Scientist: The target is an aminotransferase from Roseateles, with this sequence: MNSVSTPTAAAAIIDVRQIPPSQRHGLIFQHFESLPIGAWFDLHSDHEPLPLKQQFQALWPGQFDWEVLEGGPQQWRLRIGRRPAGKSCCGCCGGAAN

The starting minibinder is: QAFLKYPNKNFLYTLSKMKIIYDKAMSNEELRRYFSIERMARDMADGDEEYAKALAEAMELIVAAANQ

Here is the predicted structure of the unmutated complex.
């Protein structure tokens, strides 16, 4: 009886090739903002979305995880997770609950 | 009529995110090199040149109004 994580629970897959170019970034941001803390979604693309990562760094510094699950050349799969808003301490907050 | 082609909610939401990024870049020269209005608009539009132009024009108006 293991402590089984539920990595498949409600994880969405967003395939940007199915989305018109003008709607891609807005939909991705809206989905991220609707995620529960600790949840994640997968992004499928035909290329590495470097501008998107830069935008996440600017919008939500320290508040997201970015993991490359598959890095081309034909398909890119990314996992983007939501973290709690950090405090103004470096690294993990040193004494707060959780 | 271009505004019928771009639904207002997604357009306005995207602009709000661009404004947040722009304001952060104004106080950080390293970020400013990556986040000019023109570059952000192109990146947000992901190859849709007409949408990129609309985003850039809207952002320039917003910035001009904030500087009044």
């Amino acid at each position: 009886m293991n402590s089984v994580s539920t990595p498949t629970a409600a994880a969405a897959i967003i395939d940007v090739r199915q989305i018109p170019p003008s709607q891609r970034h807005g939909l991705i941001f809206q989905h991220f903002e609707s995620l529960p803390i600790g949840a994640w979604f997968d992004l499928h693309s035909d290329h590495e979305p470097l501008p998107l990562k830069q935008q996440f760094q600017a919008l939500w510094p320290g508040q997201f995880d970015w993991e490359v699950l598959e890095g081309g050349p034909q398909q890119w799969r990314l996992r983007i997770g939501r973290r709690p808003a950090g405090k103004s301490c470096c690294g993990c907050c040193g004494g707060a609950a959780n | 009529q271009a505004f019928l082609k771009y639904p207002n909610k997604n357009f306005l939401y995207t602009l709000s995110k661009m404004k947040i990024i722009y304001d952060k870049a104004m106080s950080n020269e390293e970020l400013r090199r990556y986040f000019s209005i023109e570059r952000m608009a192109r990146d947000m539009a992901d190859g849709d040149e007409e949408y990129a132009k609309a985003l850039a024009e809207a952002m320039e108006l917003i910035v001009a109004a904030a500087n009044q």

All structures and outcomes here are computed rather than measured, so read every effect on binding as a prediction.

What do K5R and S27A do in the first trial?

Colleague: They are computed to be favorable, and both enter the working design. Binder positions 5 and 27, in helices 1 and 2, have no lasting contact with the target before or after. Elsewhere, binder Phe35 leaves target Gln54 and Ala58, and binder Asp43 loses its backbone hydrogen bond to target His25. The contacts don't explain the gain.

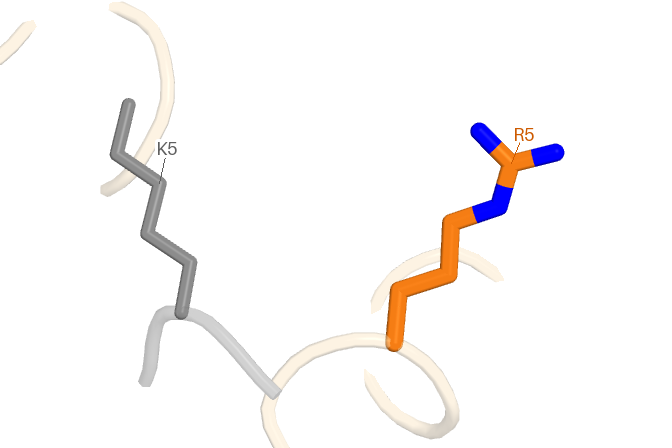
K5R is shown with the old binder overlaid on the new pose, the old side chain gray and the new orange; target residues, blue in other close-ups, are too distant to appear. In every panel, a dashed line is a polar contact in that particular model; only those that persist from model to model count as bonds in the text.

Scientist: What about I21V with Y51W?

Colleague: That is a predicted loss, so neither stays. In helix 2, binder Ile21 rests against target Gln55, Ala58 and Leu59, whereas the shorter valine misses Gln55. In helix 5, tryptophan keeps the tyrosine's packing and hydrogen bond to the backbone of target Ser22. Binder Met44 also slips off target His25. Reduced packing may be the cost, though neither mutation is tested alone.

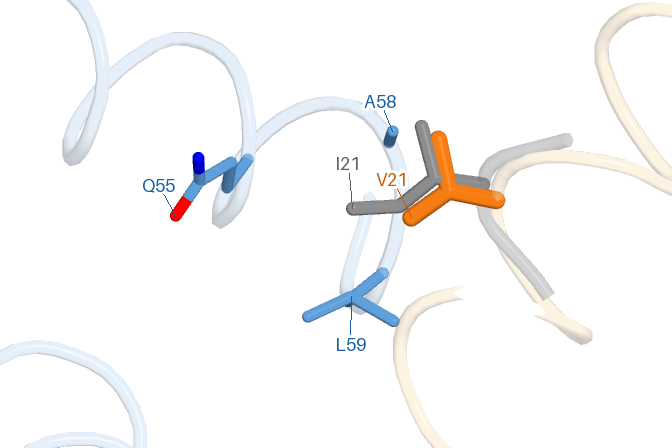
I21V is shown beside target Gln55, Ala58 and Leu59.

Scientist: How do N10T, I21F and D43Q fare?

Colleague: They are far inferior by the score and are dropped. In the working design, Asn10 in helix 2 only grazes the target, Ile21 fits against the target's Leu59 patch, and Asp43 in helix 4 lies against target Pro51. The variant has no reliable bound pose. Phenylalanine might crowd the patch, but there are no new contacts to confirm that.

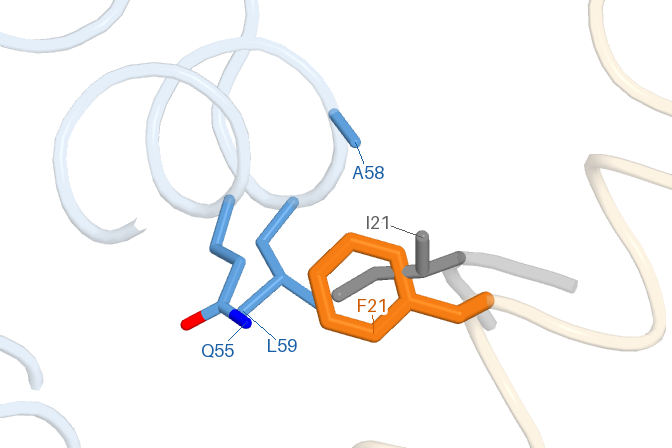
I21F appears with target Gln55, Ala58 and Leu59.

Scientist: And I20E together with Y51L?

Colleague: The pair is predicted to diminish binding and is set aside. Glutamate still touches target Leu59 from helix 2, as binder Ile20 does, but a charged group is probably a poorer partner for leucine. Binder Leu51 stays against target Ser22 without the tyrosine's hydrogen bond. Added packing, from binder Asn10 to target Gln23 and binder Phe35 to target Gln54 and Gln55, doesn't make up the difference.

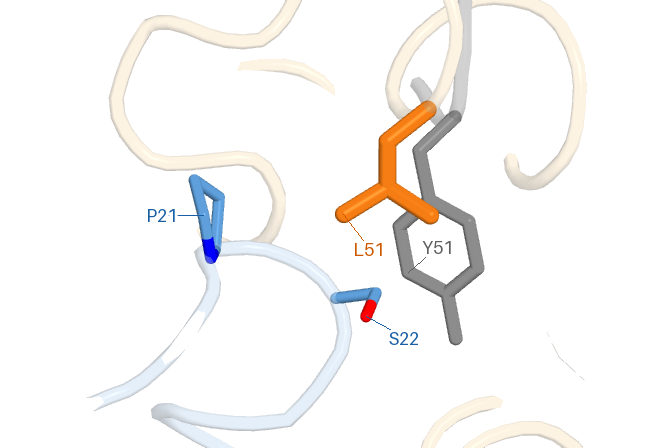
Y51L is shown near target Pro21 and Ser22.

Scientist: What happens with I20S and I21V?

Colleague: They are computed to be unfavorable, so both isoleucines remain. The small, polar serine hardly reaches target Leu59, and valine again misses target Gln55. Binder Lys24 gains a hydrogen bond to the Leu59 backbone, while binder Met44 loses target His25. I infer that this patch is better covered by the larger aliphatic side chains.

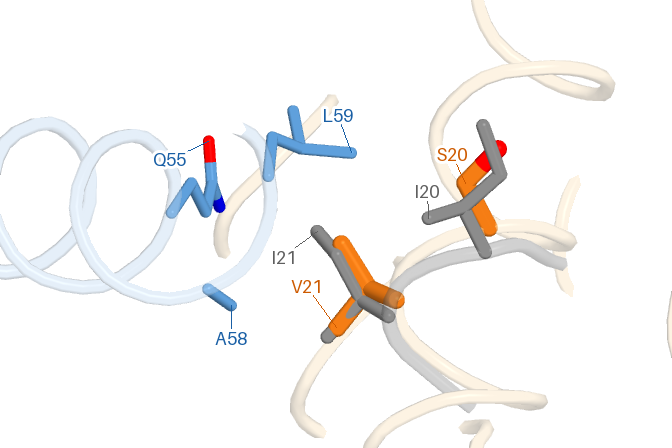
I21V and I20S are drawn with target Gln55, Ala58 and Leu59.

Scientist: What does the trial of D46S and Y51Q give?

Colleague: Predicted binding is essentially unchanged, and the working design stays as it is. Binder Asp46, in a loop, touches target Pro21 and forms a salt bridge with target Arg24. Serine trades that bridge for a hydrogen bond to the Pro21 backbone. Binder Gln51 keeps the packing against target Ser22 but not the hydrogen bond. New hydrogen bonds, from binder Asn10 to target Gln23 and binder Asp43 to target His25, may offset those losses.

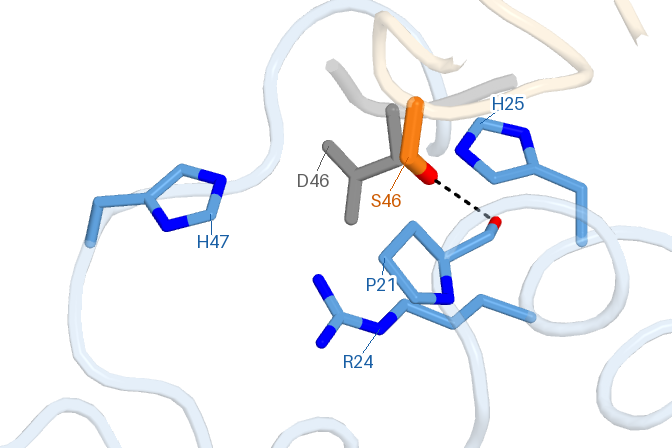
D46S is shown among target Pro21, Arg24, His25 and His47.

Scientist: How about K17E, I20M and D43N?

Colleague: They bring a large predicted loss, and none is kept. Binder Lys17, in helix 2, lies across target Phe29 and Leu59 and forms a salt bridge with target Glu33. Binder Ile20 and Asp43 meet target Leu59 and Pro51, respectively. The variant can't be placed with confidence. Repulsion between the new glutamate and Glu33 is plausible, but the other mutations may contribute.

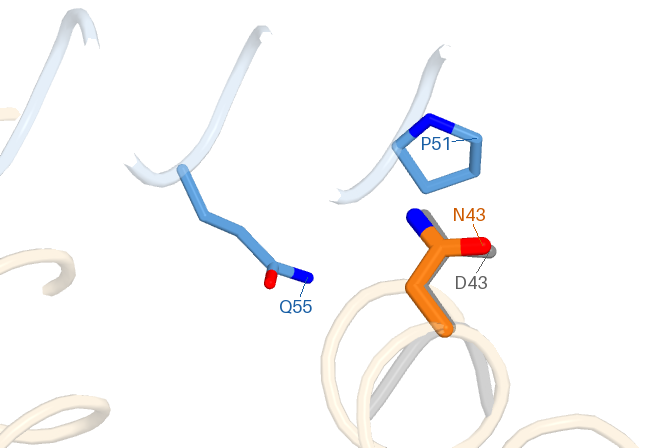
D43N is shown by target Pro51 and Gln55, with the variant overlaid on the earlier design's pose.

Scientist: What comes of N10Q, Y13H and M44H?

Colleague: These are predicted to diminish binding sharply and are discarded. Binder Tyr13, in helix 2, covers target Gly26, Phe29 and Gln30, hydrogen bonding to the backbone of the latter two and to target Glu33. The smaller histidine only brushes that surface. In helix 4, binder Met44 contacts target His25, Phe29 and Gln55; histidine there gains a hydrogen bond to Gln55 but loses His25. Binder position 10 remains marginal. Losing the tyrosine's network is a likely cause, though it isn't isolated.

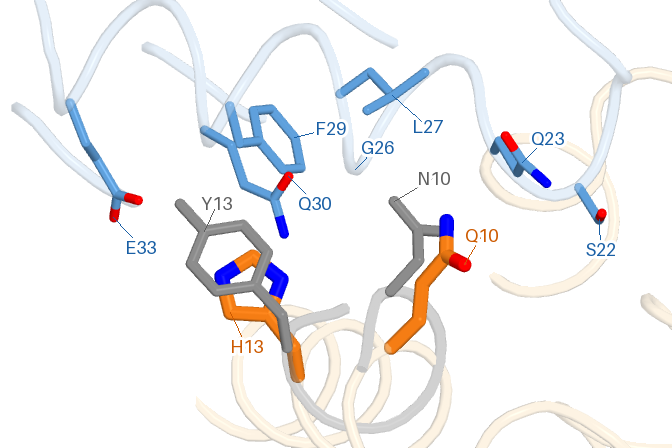
Y13H and N10Q appear with target Ser22, Gln23, Gly26, Leu27, Phe29, Gln30 and Glu33.

Scientist: And I20V with I21V?

Colleague: That variant is inferior by the score and isn't adopted. Binder Val20 still meets target Leu59, and binder Asp43 regains its backbone hydrogen bond to target His25, but binder Val21 falls short of target Gln55. All three trials containing I21V lose that contact and fare worse, which suggests isoleucine's extra carbon matters.

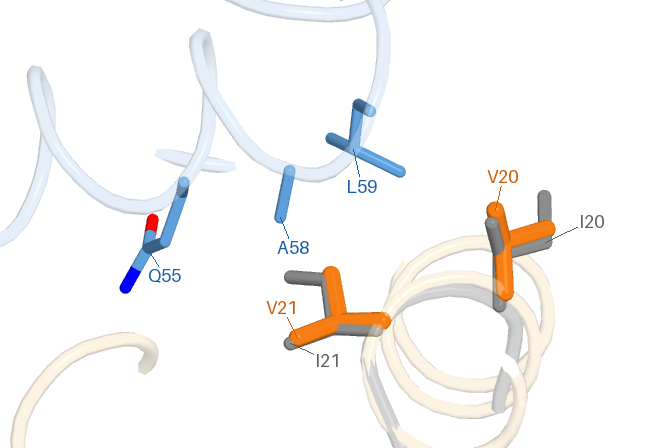
I21V and I20V are shown with target Gln55, Ala58 and Leu59.

Scientist: What do N10L and K53E do?

Colleague: They are predicted to boost binding, and both join the working design. Where binder Asn10 only skims the surface, leucine settles against target Gln23, Gly26 and Leu27. Binder position 53, in helix 5, has no steady contact either way. Binder Asp48 also picks up target Ser22, while binder Tyr13 loses Gly26. Leucine is the likelier contributor, since a nonpolar side chain suits the surface offered by a glycine and another leucine, but the mutations aren't separated.

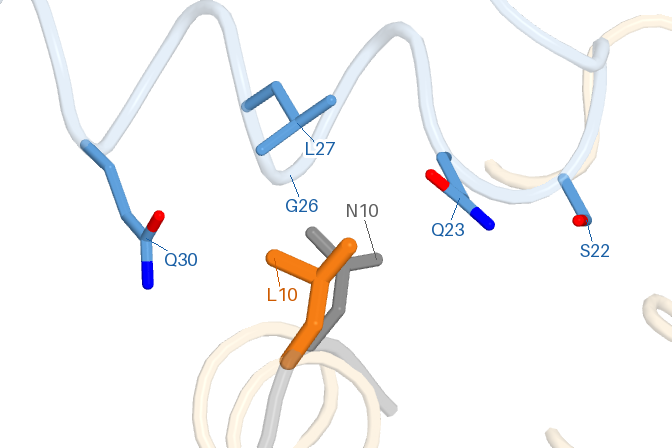
N10L is drawn with target Ser22, Gln23, Gly26, Leu27 and Gln30.

Scientist: How does the design respond to D43F and D46F?

Colleague: The pair is computed to be strongly unfavorable, so both aspartates stay. Binder Asp43 normally meets target Pro51, and binder Asp46 meets target Pro21 and Arg24. With the phenylalanines, no dependable pose emerges. The Arg24 salt bridge disappears without a net penalty in the D46S and Y51Q trial, so I suspect the bulky rings or the loss of Asp43.

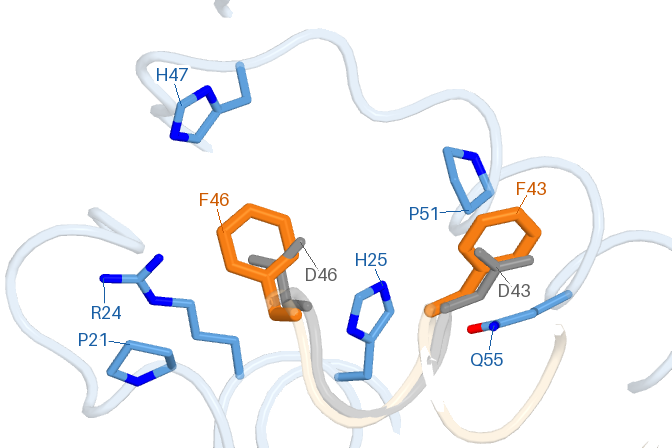
D46F and D43F appear with target Pro21, Arg24, His25, His47, Pro51 and Gln55.

Scientist: What about T14S, I21K and D46S?

Colleague: That is a large predicted loss, and the working design stands. Binder Thr14, in helix 2, scarcely touches target Gly26, while binder Ile21 and Asp46 engage the target's Leu59 patch and Arg24. The variant's placement is too uncertain to read contacts from. Since D46S is tolerated in another combination, the leading suspect is lysine's charge beside the nonpolar target Ala58 and Leu59.

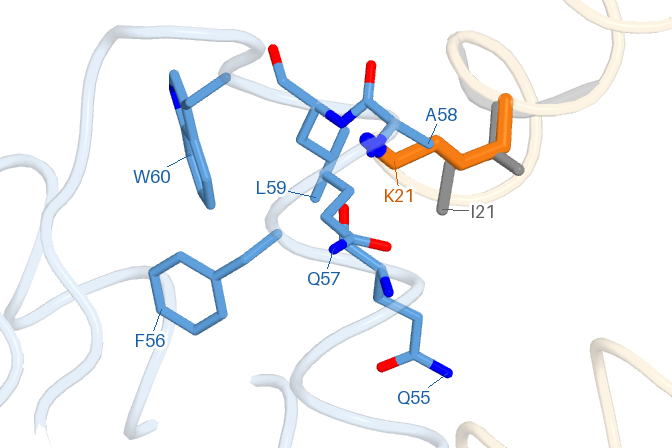
I21K is shown with target Gln55, Phe56, Gln57, Ala58, Leu59 and Trp60, with the variant overlaid on the earlier design's pose.

Scientist: And A45E with D48A?

Colleague: By the score they are far inferior, and neither is retained. Binder Ala45, in helix 4, lightly touches target Pro21 and Ser22, and glutamate there presses against Ser22. In the adjoining loop, replacing binder Asp48 with alanine keeps Ser22 and adds Pro21. Packing increases, so the contacts don't account for this result.

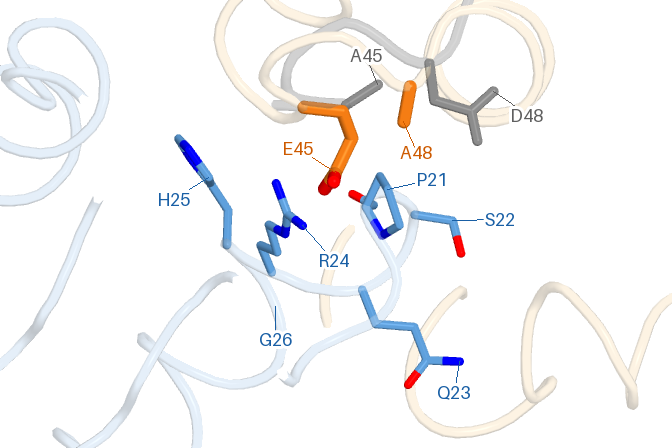
A45E and D48A are drawn with target Pro21, Ser22, Gln23, Arg24, His25 and Gly26.

Scientist: What is the result for M44Y and Y51L?

Colleague: They are predicted to diminish binding greatly and are left out. Tyrosine keeps methionine's target partners, His25, Phe29 and Gln55, and leucine still meets target Ser22. However, binder Asp46 loses its packing against target Pro21 and Arg24, and binder Asp48 leaves Ser22, even as binder Tyr13 and Phe35 gain contacts. The rigid ring may displace that loop where flexible methionine doesn't, though Y51L could share the blame.

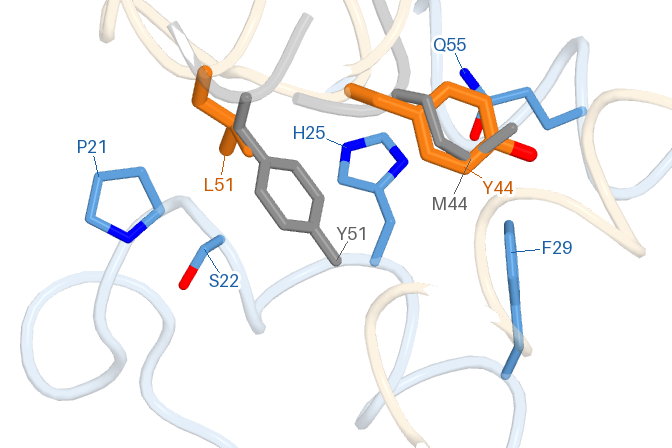
M44Y and Y51L appear with target Pro21, Ser22, His25, Phe29 and Gln55.

Scientist: How do P7L, K17R and A65L fare?

Colleague: They give a predicted gain, and all three enter the working design. Arginine preserves lysine's packing against target Phe29 and Leu59 and its salt bridge with target Glu33. Binder positions 7, in a loop, and 65, in helix 5, make no persistent target contact before or after. Arginine's broader charged group might pair better with Glu33, or the leucines might stabilize the binder, but the contacts don't settle it.

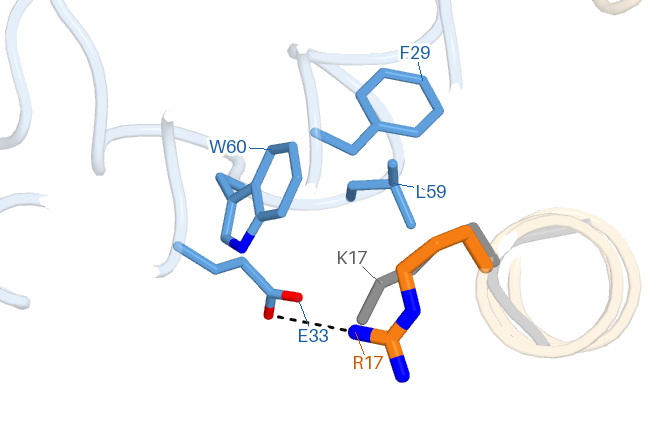
K17R is shown with target Phe29, Glu33, Leu59 and Trp60.

Scientist: What happens with Y13I and I20Y?

Colleague: They are computed to be highly unfavorable and are rejected. The variant has no trustworthy pose. Isoleucine lacks the ring and hydroxyl that binder Tyr13 presents to target Phe29, Gln30 and Glu33, and tyrosine may fit target Leu59 less well than binder Ile20 does. As with Y13H, the result points to Tyr13 without isolating it.

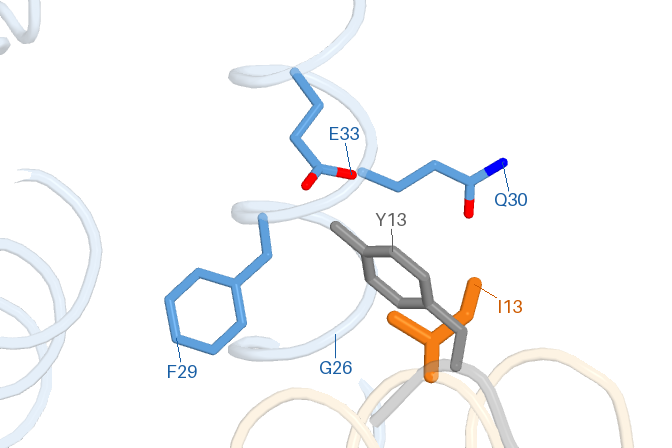
Y13I is drawn with target Gly26, Phe29, Gln30 and Glu33.

Scientist: Which design is best overall?

Colleague: The one carrying K5R, P7L, N10L, K17R, S27A, K53E and A65L. It is far superior to the start by the score, and its interface is predicted with confidence. Its sequence is: QAFLRYLNKLFLYTLSRMKIIYDKAMANEELRRYFSIERMARDMADGDEEYAEALAEAMELIVALANQ

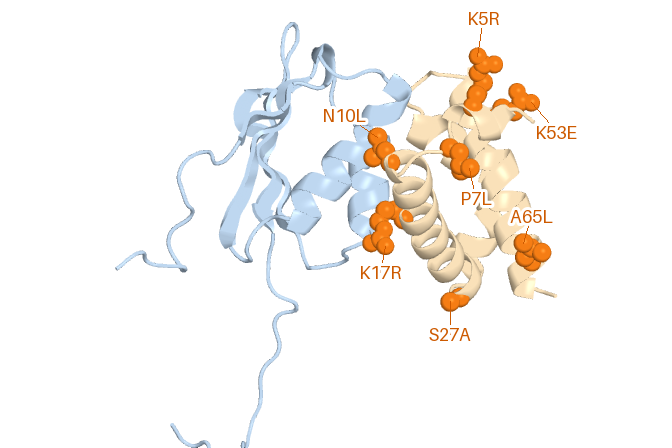
The whole final complex has the target in pale blue and the binder in pale orange, with side chains that differ from the start as orange spheres.

Scientist: So what does this target want from a binder?

Colleague: The predictions favor an interface carried largely by binder helix 2. That means leucine at 10 against target Gly26 and Leu27, tyrosine at 13 for packing and hydrogen bonds around target Phe29 and Gln30, and a long positive side chain at 17 for target Glu33. Isoleucines at 20 and 21 cover the target's Leu59 patch, with binder Lys24 hydrogen bonding to the backbone of target Ala58.

Elsewhere on the binder, they favor keeping Asp43 against target Pro51, flexible Met44 against target His25, Phe29 and Gln55, and Ala45 and Asp48 near target Ser22. Binder Asp46 and Tyr51 tolerate a joint change to the polar serine and glutamine.

The predictions argue against replacing binder Tyr13, making position 17 negative, shortening or charging 20 and 21, and putting rings at 20, 21, 43, 44 or 46. Each of those warnings is inferred from mutations made in combination.